The target is the DH domain of mouse Pleckstrin homology domain-containing family G member 2: RLERVAREIVETERAYVRDLRSIVEDYLGPLMDGRALGLNMEQVGTLFANIEDIYEFSSELLEDLEGCSSAGGIAECFVQRSEDFDIYTLYCMNYPSSLALLRELSVSPPATLWLQERQAQLRHSLPLQSFLLKPVQRILKYHLLLQELGKHWAEGPDSGGREMVEEAIVSMTAVAWYINDM

The starting design is a 70-residue minibinder: PRRRRRFTREELREILENLIEGIIDFMAAFIEDYLERNDGDDGDDDEDVIEFLELFLEVIEELEALLEAL

Predicted starting complex, target first:
Amino acid sequence: RLERVAREIVETERAYVRDLRSIVEDYLGPLMDGRALGLNMEQVGTLFANIEDIYEFSSELLEDLEGCSSAGGIAECFVQRSEDFDIYTLYCMNYPSSLALLRELSVSPPATLWLQERQAQLRHSLPLQSFLLKPVQRILKYHLLLQELGKHWAEGPDSGGREMVEEAIVSMTAVAWYINDM
Amino acid sequence: PRRRRRFTREELREILENLIEGIIDFMAAFIEDYLERNDGDDGDDDEDVIEFLELFLEVIEELEALLEAL
């Protein structure tokens, strides 16, 4: 049923936005404003990359998705913003550096203690590296969700709904198909 | 063409390969550190460690599938 898949896309984006908010408010903020761990701005940027841009974008995408009433409308939200999704590629390019910095910090007892205590305060079962992985996980999942939407598409709508879903799938897997279009 | 040419096939391949390598390097270092603690009592930490590593393994598998599709 198309409605179930469409609802899953919206609900998982909502949960994702909540996770992004937690990263920004519960980790990035204290490390910047409170100067926890004594990180300079370069190190904060290495750790979090452009996650604030991702949070802002996903919040806007979620607002659009919550206004949709059809599978075609959902797909259109992705197509209309398709060029903006390359902020995820920038995040993915940086993620190895973020992991490397976290490993450097792990040899510091004060840093390790702070991160462990922060995780415990937030009641997170997983450490920061897993939370910073979430944008990588999410960009890899969008095309799968849209493919599910396309699989359950009946011959119902004769408008551009099906074509819009196919275009959204291409956009979210654009790397291979984008290169082929060139 | 403005945004269309942001990434060539070769550029994306390099991005994906670096990401996979970075995650693998992280996991290897994490496992080595975990084993150095002489975790012979294999308590409750083992289940959490496995769950943690599975998240990264799943991402690696998805990235490898995307890389093969290039």

The binder's two helices lie across a largely helical site. The first meets target Cys92, Met93, Tyr95, Pro96 and Leu99, and the second runs from target Leu126 to Leu140. The binder's arginine-rich N-terminal segment reaches target Glu83, Asp86 and Tyr178.

All structures and outcomes here are computed, with each effect judged by how a predicted interface scores rather than by experiment. Each round changes the parent, the best binder so far, which is kept unless the variant outscores it.

## Round 1: R5A, L19T

Binder Arg5 hydrogen-bonds to target Tyr178 through the backbone and touches Met182, while binder Leu19 rests on target Cys92, Tyr95 and Pro96. The variant scores far below the parent and cannot be placed reliably. Small, polar threonine may suit that hydrophobic patch poorly, though either change could be responsible.

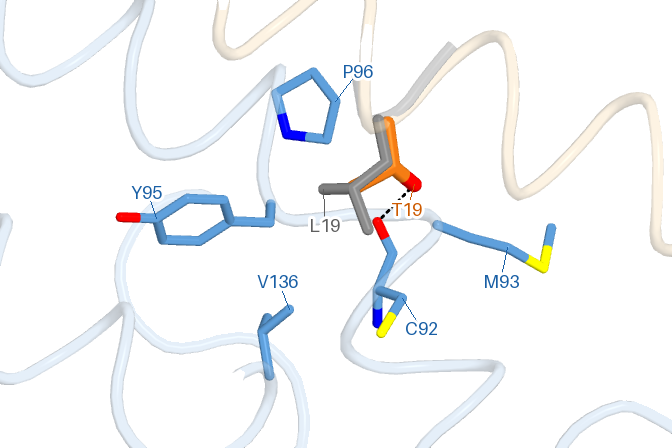
L19T near target Cys92, Tyr95 and Pro96, with the old side chain gray, the new one orange and target residues blue. Each close-up shows one of several predicted models, with close polar atoms joined by dashes; a bond that most other predictions lack is treated as absent in the text.

## Round 2: P1S, F30Y

Neither Pro1 nor Phe30 of the binder keeps a contact with the target. The pair scores above the parent and is carried forward. The new residues make no lasting contact either, but binder Glu58 gains a salt bridge to target Lys141. Any benefit is probably indirect.

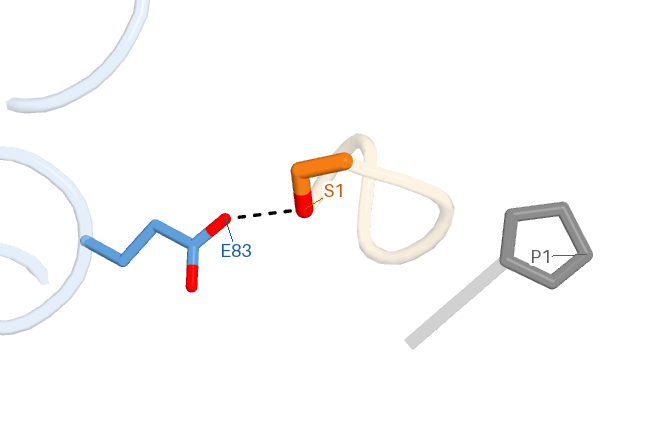
P1S near target Glu83, with the old binder laid onto the new pose.

## Round 3: R4F, L12F

Binder Arg4 has no regular partner, and binder Leu12 lies against target Trp177 and Tyr178. The result is about level with the parent. Phe4 grazes target residues 176 to 178, Phe12 meets Ala174 and Tyr178, and binder Phe7 gains a backbone hydrogen bond to Ile179. More contact need not mean a better interface.

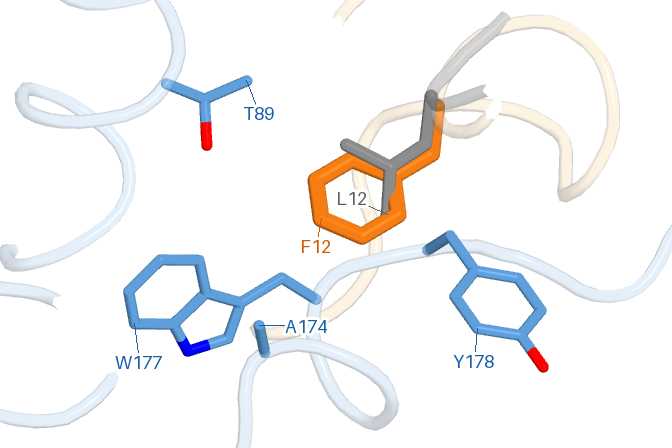
L12F with target Ala174, Trp177 and Tyr178.

## Round 4: R5G, R37N

In this parent, binder Arg5 only brushes target Ala174, Tyr178 and Ile179, and Arg37 is clear of the interface. Replacing both makes little difference. Neither new residue engages the target. Since the Arg5 side chain seems dispensable, suspicion for round 1 shifts toward L19T.

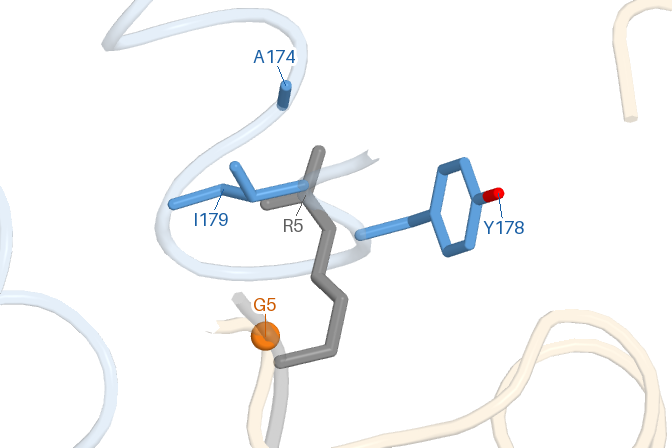
R5G with target Ala174, Tyr178 and Ile179.

## Round 5: R6A, I23Y

Binder Arg6 makes slight contact with target Asp86, and binder Ile23 sits on target Tyr95. This variant scores far below the parent. Ala6 loses contact, Tyr23 reaches Tyr95, Pro96 and Val136, and the pose shifts, separating binder Phe7 from Met93, Leu19 from Tyr95 and Phe52 from Pro127. The larger ring may pry its neighbors away, although R6A could contribute.

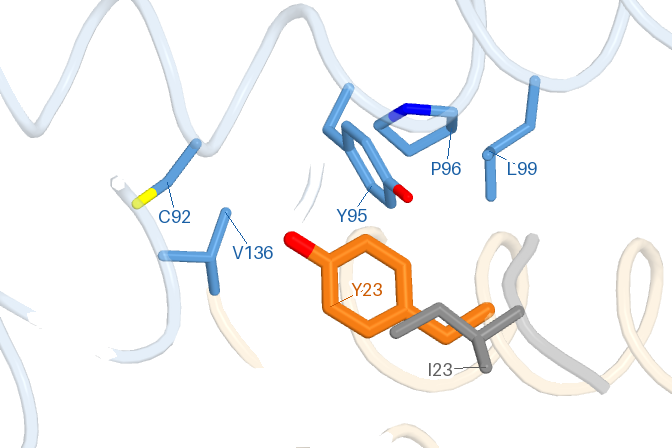
I23Y with target Tyr95, Pro96 and Val136.

## Round 6: R4E, F56M

Binder Arg4 is unengaged, whereas Phe56 lies against target Gln129 and Leu133. The changes score below the parent. Glu4 finds no partner, Met56 just skims Tyr95, Leu99 and Leu133, and binder Glu58 and Glu62 lose their salt bridges to target Lys141. Flexible methionine may seat the second helix less firmly than a flat ring.

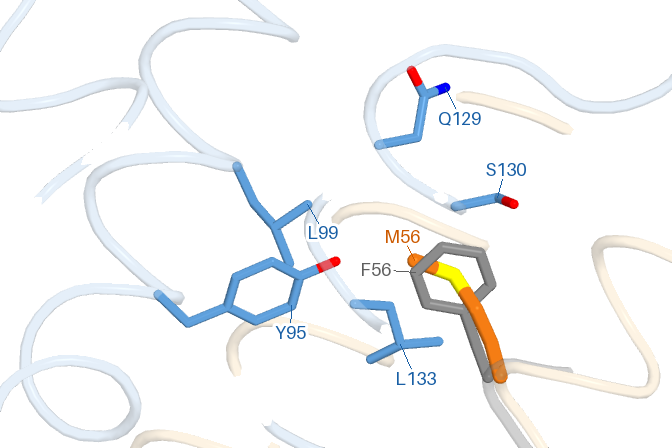
F56M with target Tyr95, Leu99, Gln129 and Leu133.

## Round 7: R5A, I23F, F52Y

Binder Arg5 lightly touches the target around Tyr178, while Ile23 contacts target Tyr95 and Phe52 contacts target Pro127. Together the changes score far below the parent, with no dependable pose. A ring at position 23 again accompanies a large drop, which suggests crowding without isolating it.

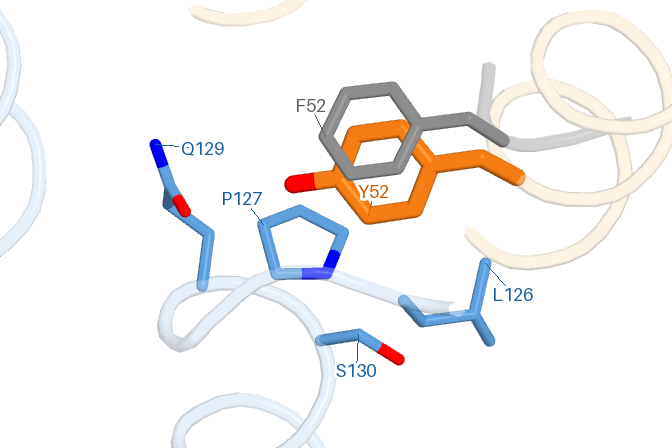
F52Y with target Leu126, Pro127, Gln129 and Ser130.

## Round 8: F52H, F56L

These binder phenylalanines cover target Pro127 (Phe52) and Gln129 and Leu133 (Phe56). The variant lands far below the parent. His52 keeps Pro127 and adds a hydrogen bond to Ser130, but Leu56 retains only Leu133, and binder Glu62 loses its bridge to Lys141. Reduced packing at position 56 may outweigh the new bond.

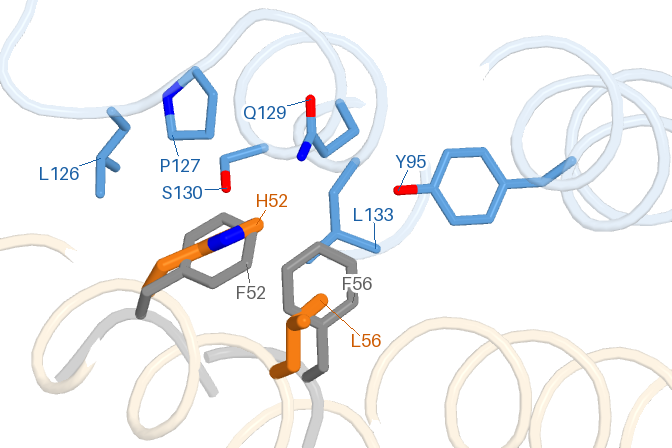
F52H and F56L with target Pro127, Gln129, Ser130 and Leu133.

## Round 9: I15V, L63I

Binder Ile15 contacts target Cys92 and Met93, and binder Leu63 contacts target Leu140. The design scores roughly even with the parent. Both replacements preserve these contacts, and Val15 adds Thr89. These spots appear to tolerate modest reshaping of an aliphatic side chain.

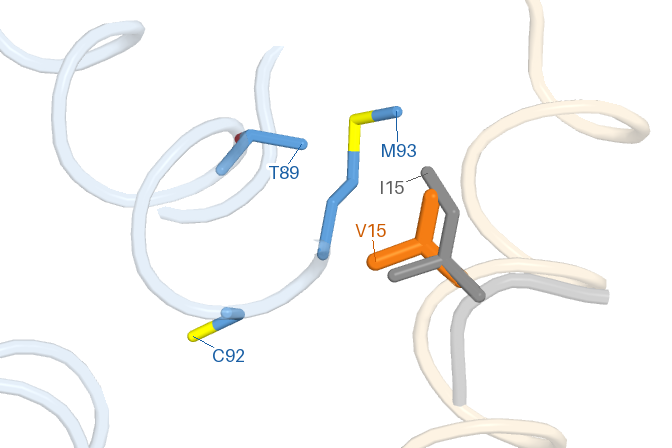
I15V with target Thr89, Cys92 and Met93.

## Round 10: L19M, L55K, L66A

Binder Leu19 sits on target Cys92, Tyr95 and Pro96, Leu55 on target Leu126, and Leu66 on target Trp177. The combination scores far below the parent. Met19 trades Tyr95 for Val136, Lys55 only grazes Leu133 and Gln137, and Ala66 scarcely reaches Trp177. Binder Glu58 also loses Lys141. With three hydrophobic contacts disturbed, no single change can be blamed.

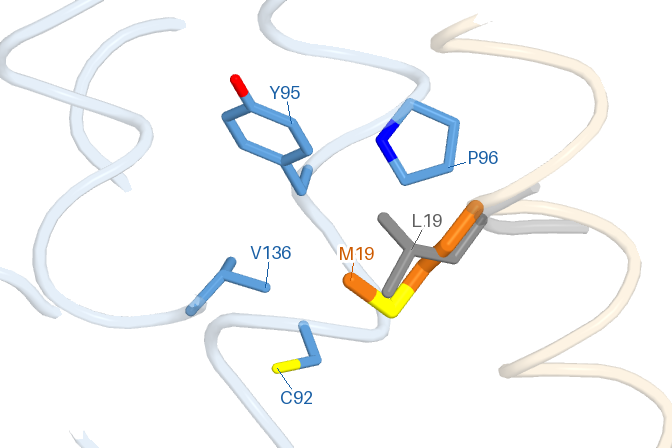
L19M with target Cys92, Tyr95, Pro96 and Val136.

## Round 11: F7Y, V59F

Binder Phe7 leans on target Thr89 and Met93, and binder Val59 on target Leu133 and Gln137. The pair falls far below the parent, and its placement is uncertain. Phenylalanine may be too bulky where valine fitted, but the added hydroxyl at position 7 could also matter.

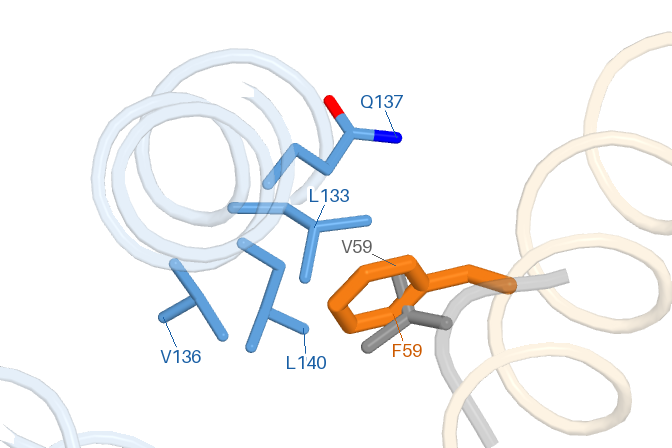
V59F with target Leu133, Val136, Gln137 and Leu140.

## Round 12: R9L, L19F, L70K

Binder Arg9 contacts target Tyr178, which Leu70 just brushes, and Leu19 occupies its patch of target Cys92, Tyr95 and Pro96. The design scores far below the parent. Leu9 skims Ile179, Lys70 is unengaged, and Phe19 exchanges Pro96 for Val136. Binder Arg4 gains a salt bridge to Glu83, while Glu58 loses Lys141. Threonine, methionine and phenylalanine at position 19 have all accompanied large drops, so leucine's shape probably matters, though other changes were always present.

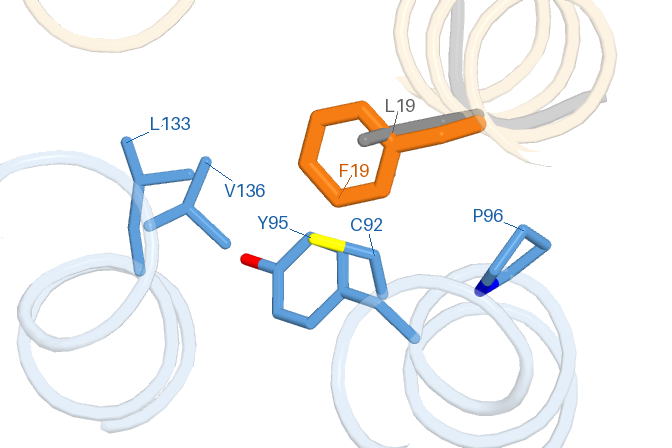
L19F with target Cys92, Tyr95, Pro96 and Val136.

## Round 13: F7L, F52V, L55Q

Binder Phe7 touches target Thr89 and Met93, Phe52 touches target Pro127, and Leu55 touches target Leu126. This variant scores above the parent and replaces it.

Leu7 moves to target Trp177 and Ile179, forming a backbone-to-backbone hydrogen bond with Trp177. Val52 keeps Pro127. Gln55 hydrogen-bonds to Ser130, including its backbone, and to Gln137, while lying against Leu133. Binder Glu51 takes over Leu126 and Phe56 adds Ser130, although Ile23 leaves Tyr95 and Ala29 leaves Arg103. Glutamine's amide can both donate and accept hydrogen bonds, which plausibly suits this polar spot, but the credit belongs to the three changes together.

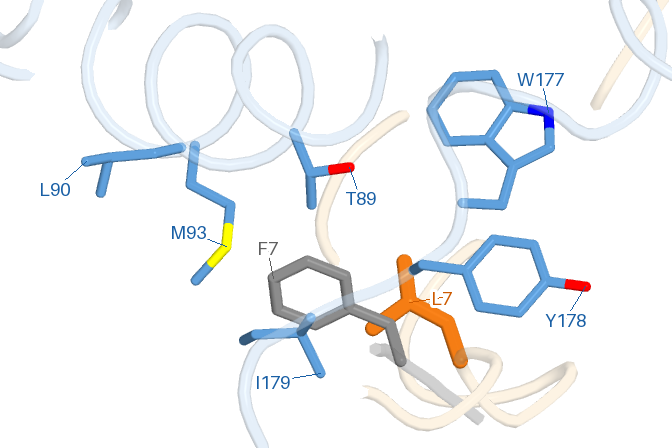
F7L with target Thr89, Met93, Trp177 and Ile179.

## Round 14: R5N, F56Y

Binder Arg5 now rests on target Ile179 and pairs with it through the backbone, while Phe56 covers target Gln129, Ser130 and Leu133. The outcome is below the parent. Asn5 disengages and Tyr56 keeps only Leu133, though binder Phe26 gains Leu102 and Arg103. Every replacement of Phe56 has lost Gln129, suggesting a particular fit for phenylalanine, but the lost backbone pairing may also count.

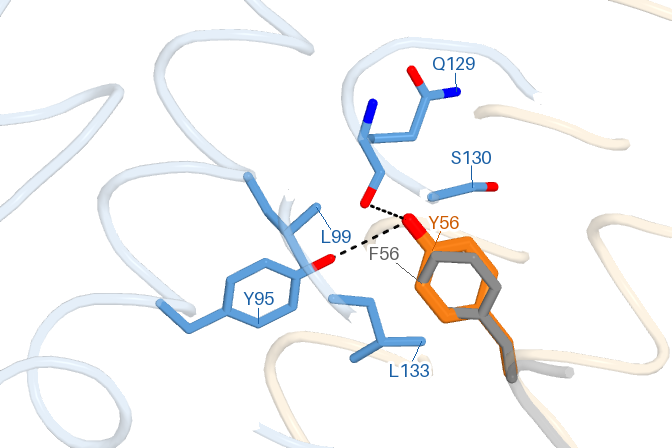
F56Y with target Gln129, Ser130 and Leu133.

## Round 15: R4F, L12F

The changes of round 3 return on a different parent. Binder Arg4 now touches target Glu83 and forms a salt bridge with Asp86, and Leu12 contacts target Trp177. The variant scores about the same as the parent. Phe4 meets Leu90, Phe12 covers Trp177 and Tyr178, and binder Arg3 gains a bridge to Glu83, perhaps offsetting the lost one.

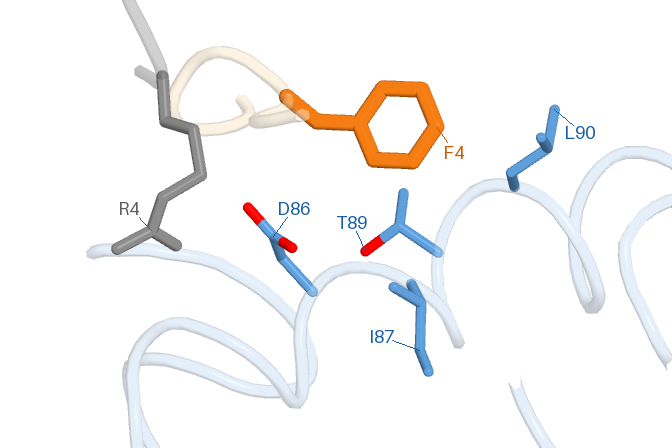
R4F near target Asp86 and Leu90, with the old binder laid onto the new pose.

## Round 16: R3H, R4F

Binder Arg3 shares a backbone hydrogen bond with target Asp181, and Arg4 engages target Glu83 and Asp86. Again the result roughly matches the parent. His3 disengages, Phe4 touches both acids without a salt bridge, and binder Leu7 gains a backbone bond to Ile179. This segment seems able to exchange one attachment for another.

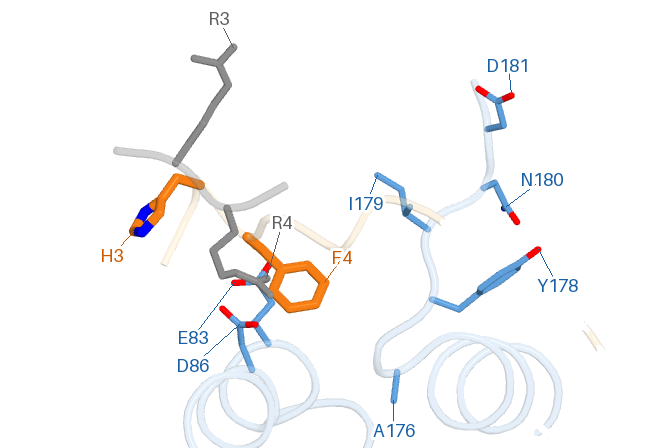
R3H and R4F with target Glu83, Asp86, Ile179 and Asp181.

## What this target wants

The best design comes from round 13 and carries P1S, F7L, F30Y, F52V and L55Q. It scores far above the start, with a confidently predicted interface: SRRRRRLTREELREILENLIEGIIDFMAAYIEDYLERNDGDDGDDDEDVIEVLEQFLEVIEELEALLEAL

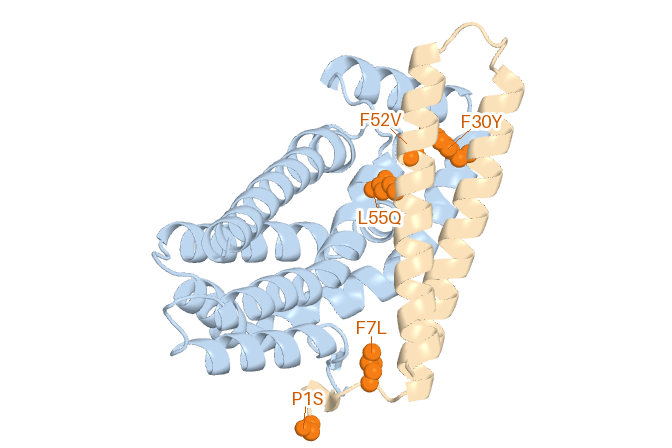
The final complex, with the target pale blue, the binder pale orange and side chains that differ from the start as orange spheres.

The predictions favor closely fitted hydrophobic side chains at the center: binder Leu19 on target Cys92, Tyr95 and Pro96, Phe56 on target Gln129, Ser130 and Leu133, and compact Val59 on target Leu133 and Gln137. Binder positions 15 and 63 accept similar aliphatic residues, and valine suffices at 52 in the final combination.

The favored design also has polar partners along its second helix, with Gln55 for target Ser130 and Gln137, and Glu58 and Glu62 for target Lys141. Its N-terminal backbone pairs with target Trp177, Ile179 and Asp181, with Leu7 resting alongside, while the arginines at binder positions 3 and 4 appear replaceable.

Although changes were always tested in groups, the predictions argue against replacing binder Leu19 or Phe56, putting aromatic rings at 23 or 59, or giving up the salt bridges to target Lys141.